# Tuning an antibody against a DUF3263 domain-containing protein

The target was a DUF3263 domain-containing protein: MAELTERDRAVLELEGRGWRTAGAKEQAIRQELGISATRYYQLLNALLDRAEALAHAPVLVNRLRRVRQQRREAR

The starting antibody Fv, numbered sequentially along each chain: VH: QVQLVQSGAEVKKPGASVKVSCKASGYIFTFGRLHWVRQAPGQGLEWMGRIIGHNGATKYAPRLQDRVTMTRDTSTSTVYMELSSLRSEDTAVYYCARSDISGLDYWGQGTTVTVSS VL: DVVMTQSPLSLPVTLGQPASISCKSSQSLQDSLGDNFLNWFQQRPGQSPRRLIYEASKRASGVPDRFSGSGSGTDFTLKISRVEAEDVGVYYCMQNLQLPLTFGQGTRLEIK

Predicted complex (target, then binder):
Amino acid sequence: MAELTERDRAVLELEGRGWRTAGAKEQAIRQELGISATRYYQLLNALLDRAEALAHAPVLVNRLRRVRQQRREAR
Amino acid sequence: QVQLVQSGAEVKKPGASVKVSCKASGYIFTFGRLHWVRQAPGQGLEWMGRIIGHNGATKYAPRLQDRVTMTRDTSTSTVYMELSSLRSEDTAVYYCARSDISGLDYWGQGTTVTVSS
Amino acid sequence: DVVMTQSPLSLPVTLGQPASISCKSSQSLQDSLGDNFLNWFQQRPGQSPRRLIYEASKRASGVPDRFSGSGSGTDFTLKISRVEAEDVGVYYCMQNLQLPLTFGQGTRLEIK
Repeated sequence: MAELTERDRAVLELEGRGWRTAGAKEQAIRQELGISATRYYQLLNALLDRAEALAHAPVLVNRLRRVRQQRREAR
Repeated sequence: QVQLVQSGAEVKKPGASVKVSCKASGYIFTFGRLHWVRQAPGQGLEWMGRIIGHNGATKYAPRLQDRVTMTRDTSTSTVYMELSSLRSEDTAVYYCARSDISGLDYWGQGTTVTVSS
Repeated sequence: DVVMTQSPLSLPVTLGQPASISCKSSQSLQDSLGDNFLNWFQQRPGQSPRRLIYEASKRASGVPDRFSGSGSGTDFTLKISRVEAEDVGVYYCMQNLQLPLTFGQGTRLEIK
């Protein structure tokens, strides 16, 4: 069974918080996770394609998949 | 600079409880995760659990989950670890340590807890 | 739980000579992106642990370049290219792939 890593869980947990501003989120990414915003979104995007992430956080992952699909369709 | 400052040494009798504190500074406390790791005399390191600063969510080592409680106070940037029903094998140095995404990056100075009759 | 096994457990070394410590995990520490979830710590006598290496091979800030980490999957190595007197202490590997975090037994490095 391909389990989520602790890094994967930390990314999904941070994403699922209610962020008031993009700046506050990016500060949390740098300080809590110790990575760039660019690296964070690379990790998150890879997670959205995984069944394990969907099983772990179905509401969040389904919402993010819809946002990503809407962006692709609006082009 | 990140600092984790722990409470002082404790001597306890078997059956008692101990509560160790870890005061964090040098980062935004709610953006951190704090872990507790203990080290019995002359022994290796044992992970006890962690608490997420922003929401207080905990995960505990299965061997300890019925005796350990971790809490935090965001107004003082402090995490607490309480271990109950103490036994002689709980004699150890107790460390708090912060994690980033890559592991444990900063450690407190340690708190010696001695359990003796 | 992921079991971490270090060897040797005791490592006497002559000053200026290299040292090598092995760490093996009971399961792969590599994720689907190819990253390895392995830390190395140094604990000098009477001190708290200090992170040396993260992600198997990346040196933590302020760590001298004589320390290097390598390996992937289940087999990892910490090397000290030239041992100095301040390197005396116990070295631990730790996996952070999943909870509970688990450590190797430690390798005690001593100067001969």

All structures and binding outcomes described here were computed rather than measured.

## Mutant 1

Threonine in place of heavy Ile28, with lysine in place of heavy Arg33, yielded a looser predicted binder. The isoleucine had rested against target Gln27 and Gln31, while the arginine formed salt bridges with target Glu13 and Glu32. Threonine made no lasting contact, and lysine only grazed target Ala10. A new contact between light Leu33 and target Arg39 apparently could not compensate, and the starting design remained the current lead.

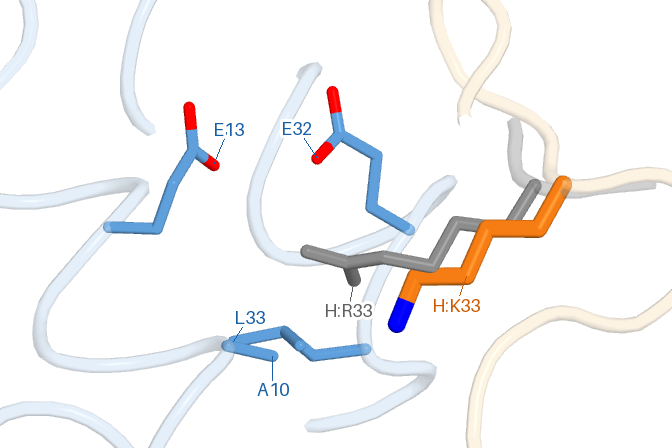
Lysine in place of heavy Arg33 near target Ala10, Glu13 and Glu32, with the old side chain gray, the new one orange and target residues blue. Here and below, any dashes link polar atoms that lie close in one sampled model; a bond that most other predictions lack is treated as absent in the text.

## Mutant 2

With asparagine in place of heavy Thr30 and serine in place of light Phe37, the antibody was predicted to bind more weakly. Heavy position 30 only brushed the target either way. The phenylalanine ring, however, had lain against target Thr5 and Arg7, and the small serine lost that packing, making it the likelier cause.

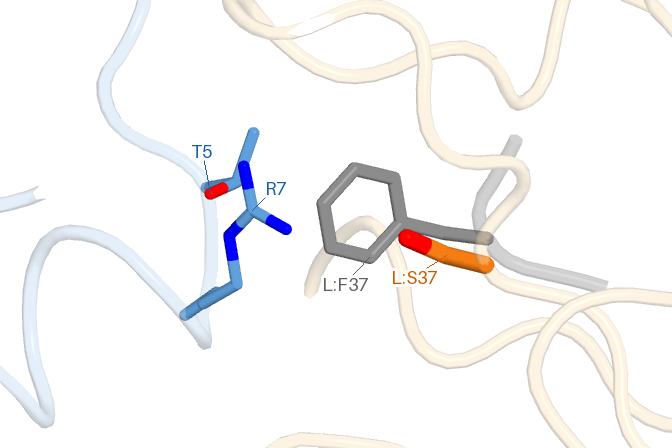
Serine in place of light Phe37, beside target Thr5 and Arg7.

## Mutant 3

The mutant bearing glutamate in place of light Asp31 and asparagine in place of light Asp35 was predicted to engage the target far less tightly than the current lead. Both aspartates had formed salt bridges with target Arg7, and light Asp35 also paired with target Arg39. No reliable pose emerged, but lengthening one acid and neutralizing the other plausibly disrupted this charged cluster.

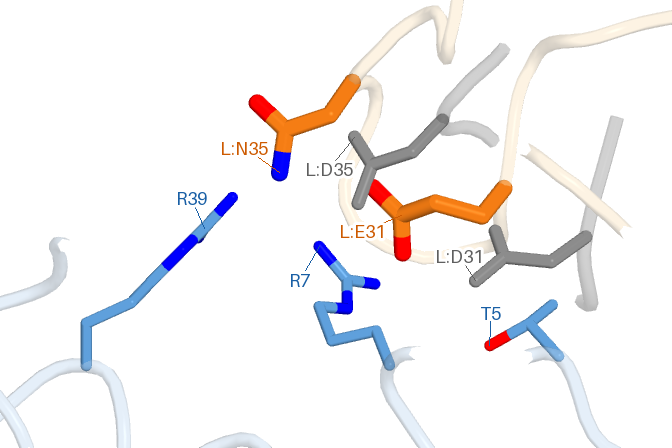
Glutamate in place of light Asp31 and asparagine in place of light Asp35, with target Thr5, Arg7 and Arg39.

## Mutant 4

The variant with asparagine in place of heavy Phe31 and tyrosine in place of heavy Arg33 looked like a better binder in the predictions, and became the current lead. Asparagine kept most of the phenylalanine's packing and added a hydrogen bond to target Gln31. Tyrosine touched the target only lightly, giving up the arginine's salt bridges but removing a positive charge near target Arg17.

Elsewhere, heavy Ile52 settled against target Glu13, and heavy Ile101 gained a backbone hydrogen bond with target Glu32. Either substitution could have driven the gain.

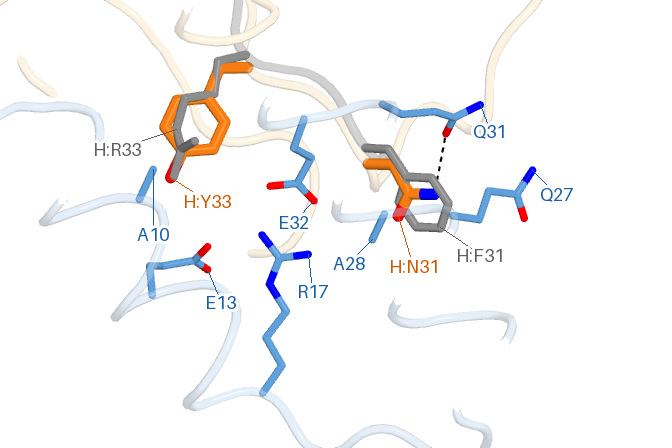
Asparagine in place of heavy Phe31 and tyrosine in place of heavy Arg33, with target Glu13, Arg17, Gln31 and Glu32.

## Mutant 5

Leucine in place of heavy Ile28, with glutamate in place of light Asp35, yielded a much looser predicted binder. The isoleucine had touched target Gln27, and the aspartate had bridged target Arg7 and Arg39. Glutamate keeps the charge but reaches farther, so length may matter here, though the complex was too uncertain to show it.

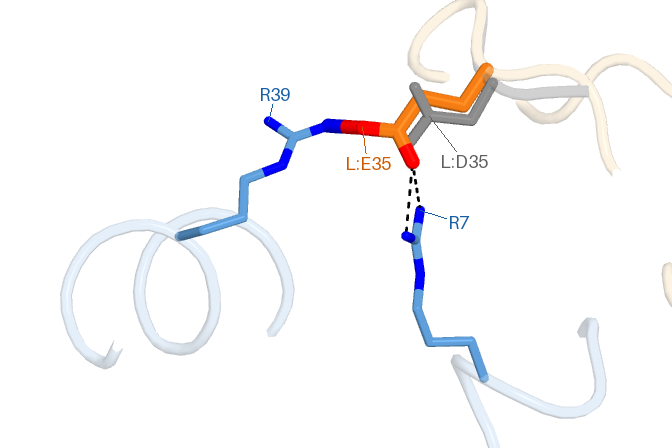
Glutamate in place of light Asp35, with target Arg7 and Arg39.

## Mutant 6

With histidine in place of heavy Asn31 and alanine in place of light Leu99, modelled binding was far weaker. Histidine still met target Ala28 and Glu32 but lost the hydrogen bond to target Gln31. Alanine scarcely reached target Glu6, where the longer leucine had packed. Heavy Lys59 also came near target Arg9, possibly adding repulsion to those losses.

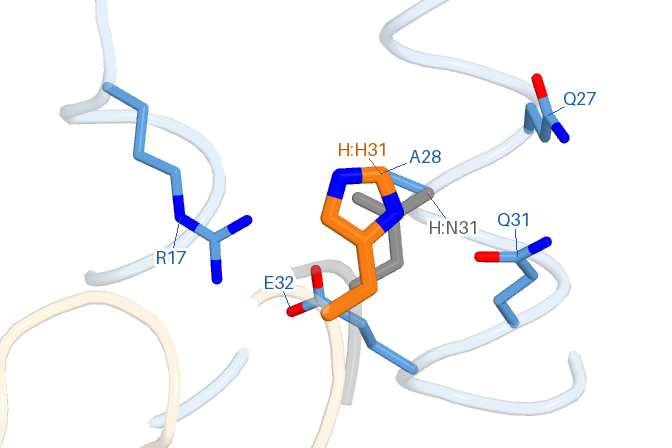
Histidine in place of heavy Asn31, near target Ala28, Gln31 and Glu32.

## Mutant 7

The antibody bearing leucine in place of heavy Asp105 and valine in place of light Gln30 was predicted to engage the target more tightly than the current lead, and both substitutions were carried forward. Neither position held a steady contact before or after, so direct contacts do not explain the gain.

The pose shifted, however. Heavy Tyr33 packed against target Ala10, and heavy Arg50 formed a salt bridge with target Glu6 while approaching the like-charged target Arg9. Heavy Asn31 let go of target Ala28 and Gln31.

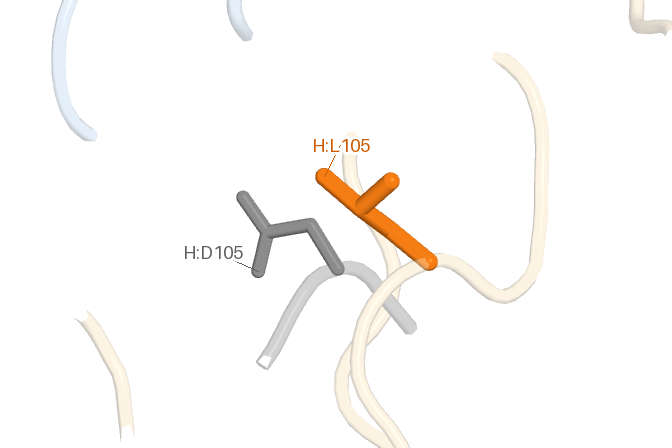
Leucine in place of heavy Asp105, with no target residue close enough to draw.

## Mutant 8

The variant with asparagine in place of both heavy Arg50 and light Phe37 looked like a worse binder than the current lead when modelled. Neither asparagine held on to the target, so the salt bridge to target Glu6 and the ring's packing against target Thr5 and Arg7 disappeared. Several heavy-chain contacts also rearranged. As in mutant 2, the result suggested that the ring was useful, without isolating it.

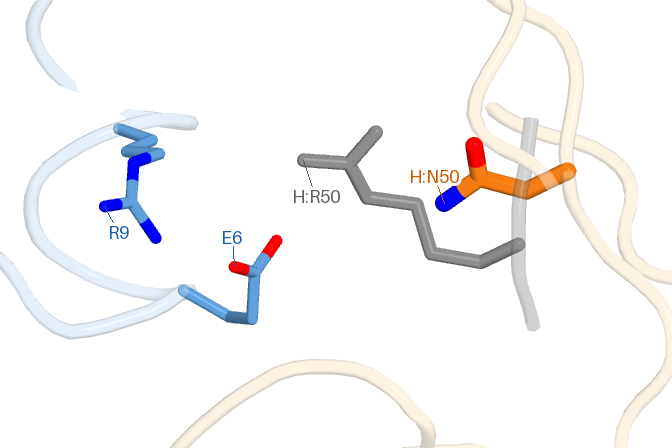
Asparagine in place of heavy Arg50, with target Glu6 and Arg9.

## Mutant 9

Lysine in place of heavy Tyr33, with methionine in place of heavy Ile101, yielded a looser computed binder. Lysine traded the tyrosine's packing and hydrogen bond at target Ala10 for a salt bridge with target Glu32. Methionine still touched target Arg7 and Leu33, but lost target Ile35 and the backbone hydrogen bond to target Leu33. The pose moved, and heavy Arg50 parted from target Glu6. New hydrogen bonds from heavy Asn31 and His54 apparently did not cover the cost.

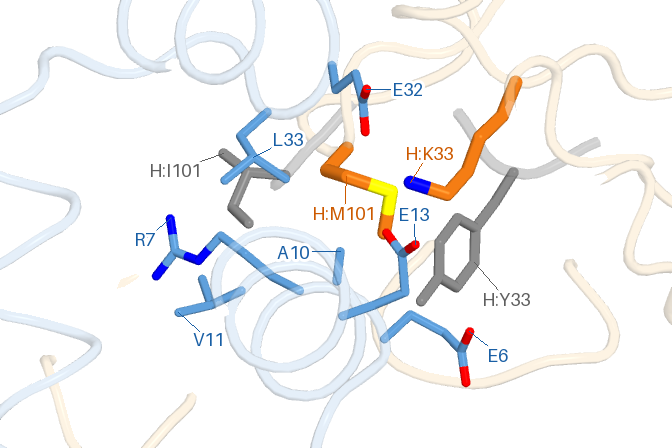
Lysine in place of heavy Tyr33 and methionine in place of heavy Ile101, with target Arg7, Ala10, Glu32 and Leu33.

## Mutant 10

With tyrosine in place of heavy Thr30 and valine in place of heavy Asp100, the antibody was expected to bind far more weakly. Heavy position 30 had no stable contact in either form, and valine, like the aspartate, only skimmed the target around Glu32 and Leu33. The contacts do not account for so large a drop.

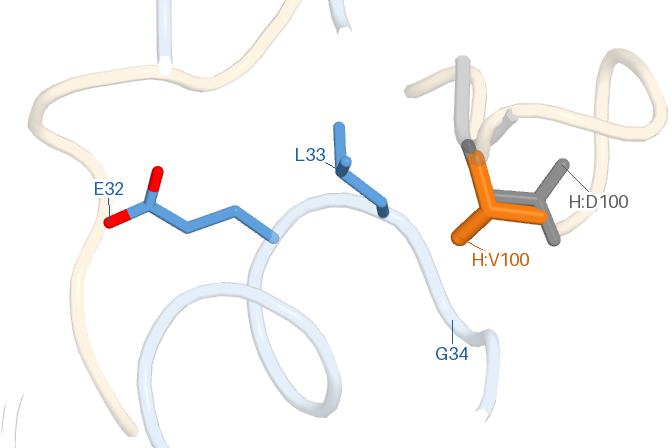
Valine in place of heavy Asp100, near target Glu32, Leu33 and Gly34.

## Mutant 11

The mutant bearing leucine in place of heavy Thr30 and histidine in place of heavy Gly32 was predicted to engage the target much less tightly than the current lead. The threonine had made no firm contact, and the glycine had just brushed target Glu32. The mutant could not be placed reliably. Perhaps the loop needed glycine's small size or backbone freedom.

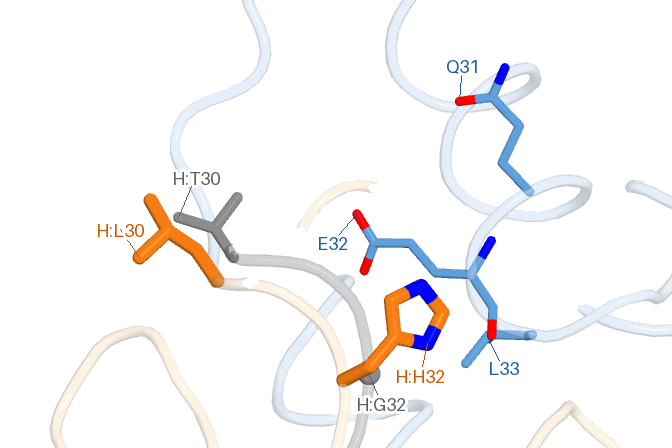
Leucine in place of heavy Thr30 and histidine in place of heavy Gly32, laid onto the earlier pose near target Gln31, Glu32 and Leu33.

## Mutant 12

The variant with serine in place of heavy Asn31 and asparagine in place of heavy Tyr33 looked like a worse binder in the predictions. Serine preserved the contact with target Glu32, but asparagine lost the tyrosine's hold on target Ala10, pointing to the missing ring as a likely cause. Heavy Arg98 also lost a hydrogen bond to the target Glu32 backbone, while target Arg39 gained both a salt bridge with light Glu55 and a like-charged neighbor in light Lys58.

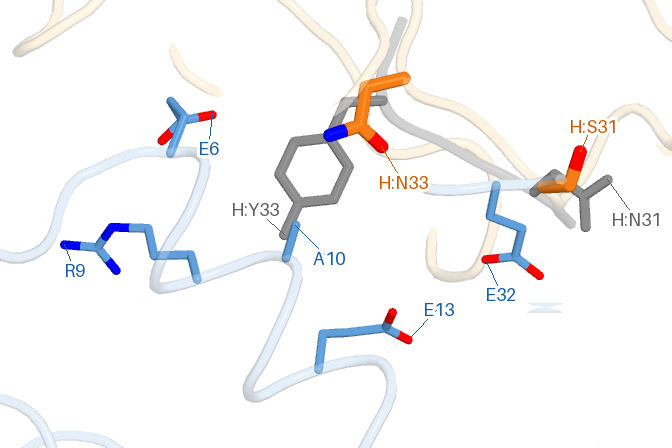
Serine in place of heavy Asn31 and asparagine in place of heavy Tyr33, with target Ala10, Glu13 and Glu32.

## Mutant 13

Glutamate in place of heavy Tyr33, with methionine in place of heavy Asp100, yielded a far looser predicted binder with no trustworthy pose. Glutamate removed the ring from target Ala10 and may have been repelled by nearby target glutamates. Yet the lightly contacting aspartate was also replaced in mutant 10, so its loss may have mattered too.

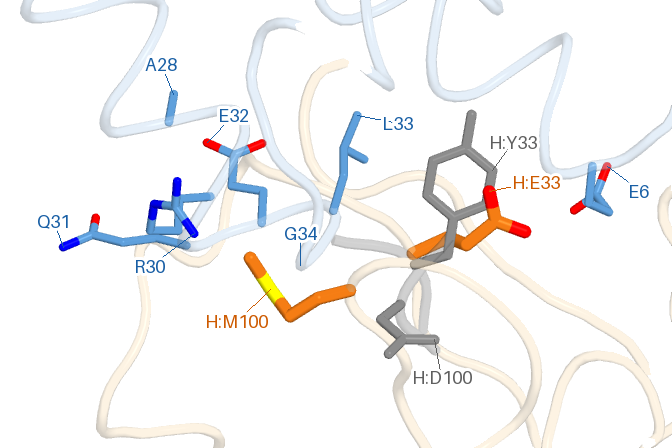
Glutamate in place of heavy Tyr33 and methionine in place of heavy Asp100, laid onto the earlier pose near target Glu6, Glu32 and Leu33.

## Mutant 14

With aspartate in place of both heavy His54 and heavy Ile101, computed binding was much weaker. The histidine had leaned on target Glu13 and Arg17, and the isoleucine had nestled among target Arg7, Leu33, Ile35 and Leu43. No dependable complex was found, but burying a charge in that largely hydrophobic patch would probably be costly.

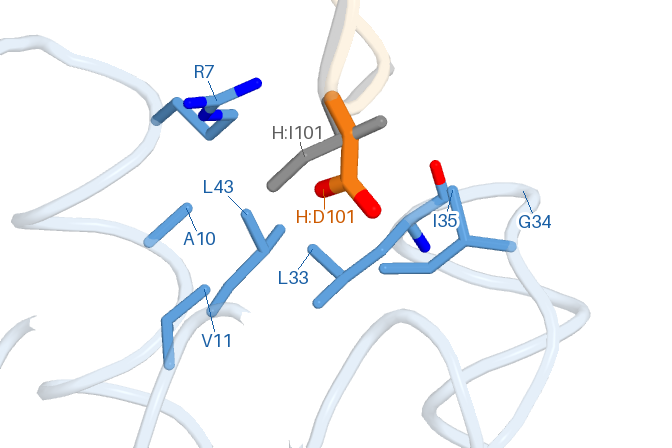
Aspartate in place of heavy Ile101, laid onto the earlier pose among target Arg7, Leu33, Ile35 and Leu43.

## Mutant 15

The antibody bearing arginine in place of heavy Asn31 and aspartate in place of heavy His54 was predicted to engage the target far less tightly than the current lead. Arginine kept the contact with target Glu32 but brought its charge against target Arg17. Aspartate formed a salt bridge with that same Arg17, yet sat near target Glu13. Each new charge thus met a like charge, suggesting that this mixed patch suits neutral side chains.

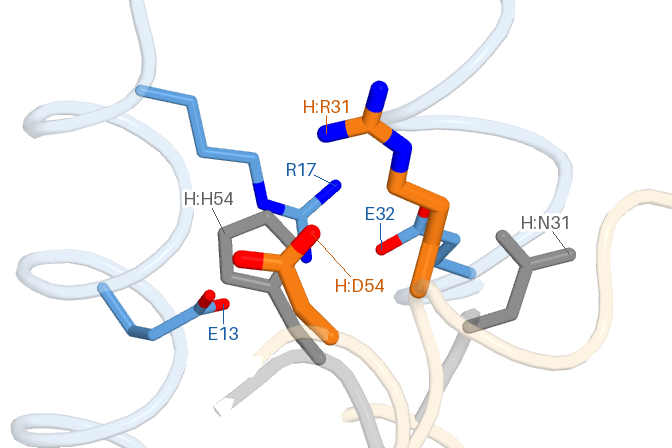
Arginine in place of heavy Asn31 and aspartate in place of heavy His54, with target Glu13, Arg17 and Glu32.

## Mutant 16

The variant with phenylalanine in place of both heavy Tyr33 and light Leu33 looked like a better binder when modelled, and became the current lead. Without its hydroxyl, the heavy-chain ring lost the hydrogen bond to the target Ala10 backbone but lay across target Glu6, Arg9 and Ala10. The light-chain ring extended the leucine's contact with target Ala46 to target Gln42 and Leu43.

Heavy Asn31 slipped off target Glu32, but broader packing against the target's helices probably outweighed the losses. Neither ring could be credited alone.

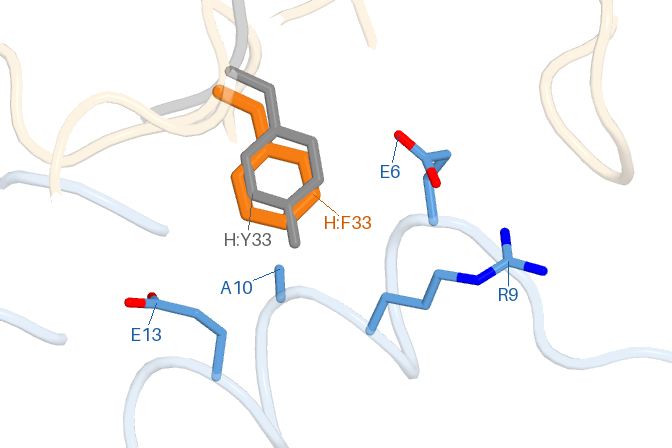
Phenylalanine in place of heavy Tyr33, with target Glu6, Arg9, Ala10 and Glu13.

## Mutant 17

Histidine in place of heavy Ile52, with valine in place of heavy Ile101, yielded a much looser predicted binder. Histidine swapped packing against target Glu13 for hydrogen bonds to target Arg17 and Glu32. The shorter valine kept the backbone bond to target Leu33 but no longer reached target Ile35 or Leu43, and heavy Phe33 lost its packing too. The new bonds and some added contacts elsewhere seemed a poor exchange.

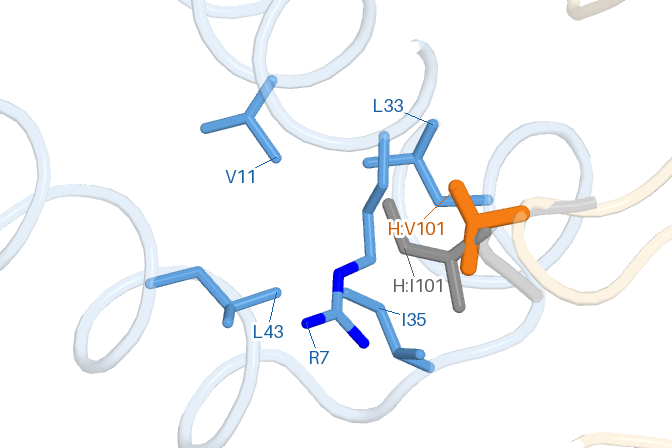
Valine in place of heavy Ile101, with target Arg7, Leu33, Ile35 and Leu43.

## Mutant 18

With tyrosine in place of light Phe33 and lysine in place of light Asp35, the antibody was predicted to bind far more weakly, and its pose was unresolved. Tyrosine added a hydroxyl to the ring that had covered target Gln42, Leu43 and Ala46. Lysine was the likelier culprit, putting a positive charge where aspartate had paired with target Arg7 and Arg39.

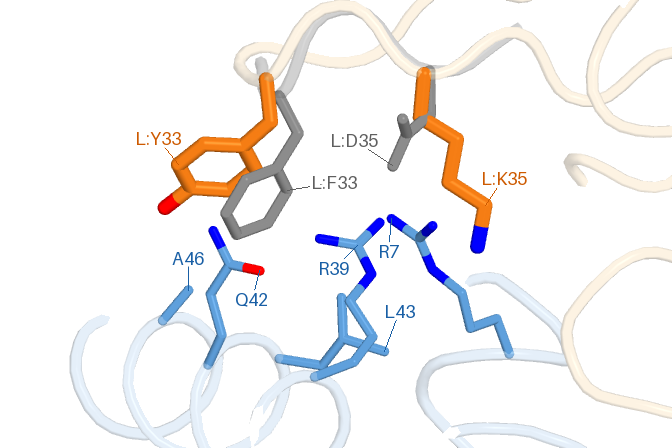
Tyrosine in place of light Phe33 and lysine in place of light Asp35, laid onto the earlier pose near target Arg7, Arg39, Gln42, Leu43 and Ala46.

## What this target wants from a binder

Mutant 16 was the best design overall, predicted to bind far better than the start. It carried heavy Asn31, Phe33 and Leu105, plus light Val30 and Phe33.

Its sequence: VH: QVQLVQSGAEVKKPGASVKVSCKASGYIFTNGFLHWVRQAPGQGLEWMGRIIGHNGATKYAPRLQDRVTMTRDTSTSTVYMELSSLRSEDTAVYYCARSDISGLLYWGQGTTVTVSS VL: DVVMTQSPLSLPVTLGQPASISCKSSQSLVDSFGDNFLNWFQQRPGQSPRRLIYEASKRASGVPDRFSGSGSGTDFTLKISRVEAEDVGVYYCMQNLQLPLTFGQGTRLEIK

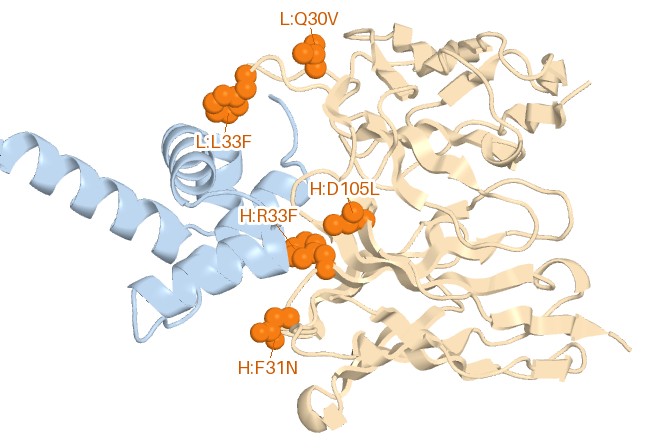
The whole final complex, with the target pale blue, the antibody pale orange and side chains that differ from the start as orange spheres.

The predictions favored short acids facing target Arg7 and Arg39, supplied by light Asp31 and Asp35, and a base, heavy Arg50, opposite target Glu6. They favored hydrophobic heavy Ile101 against target Leu33, Ile35 and Leu43, anchored by a backbone hydrogen bond. Aromatic rings suited heavy position 33, over target Glu6, Arg9 and Ala10; light position 33, over target Gln42, Leu43 and Ala46; and light position 37, over target Thr5 and Arg7. Light Leu99 packed against target Glu6, while heavy Ile52 and His54 covered the mixed charges around target Glu13 and Arg17.

Because substitutions came in pairs, lessons about single positions remain inferences. On that footing, the predictions argued against altering light Asp35, shortening or charging heavy Ile101, trading the rings for polar side chains without one, and adding charges near target Glu13 and Arg17. They also favored keeping heavy Gly32 and Asp100, despite those residues' modest contact with the target.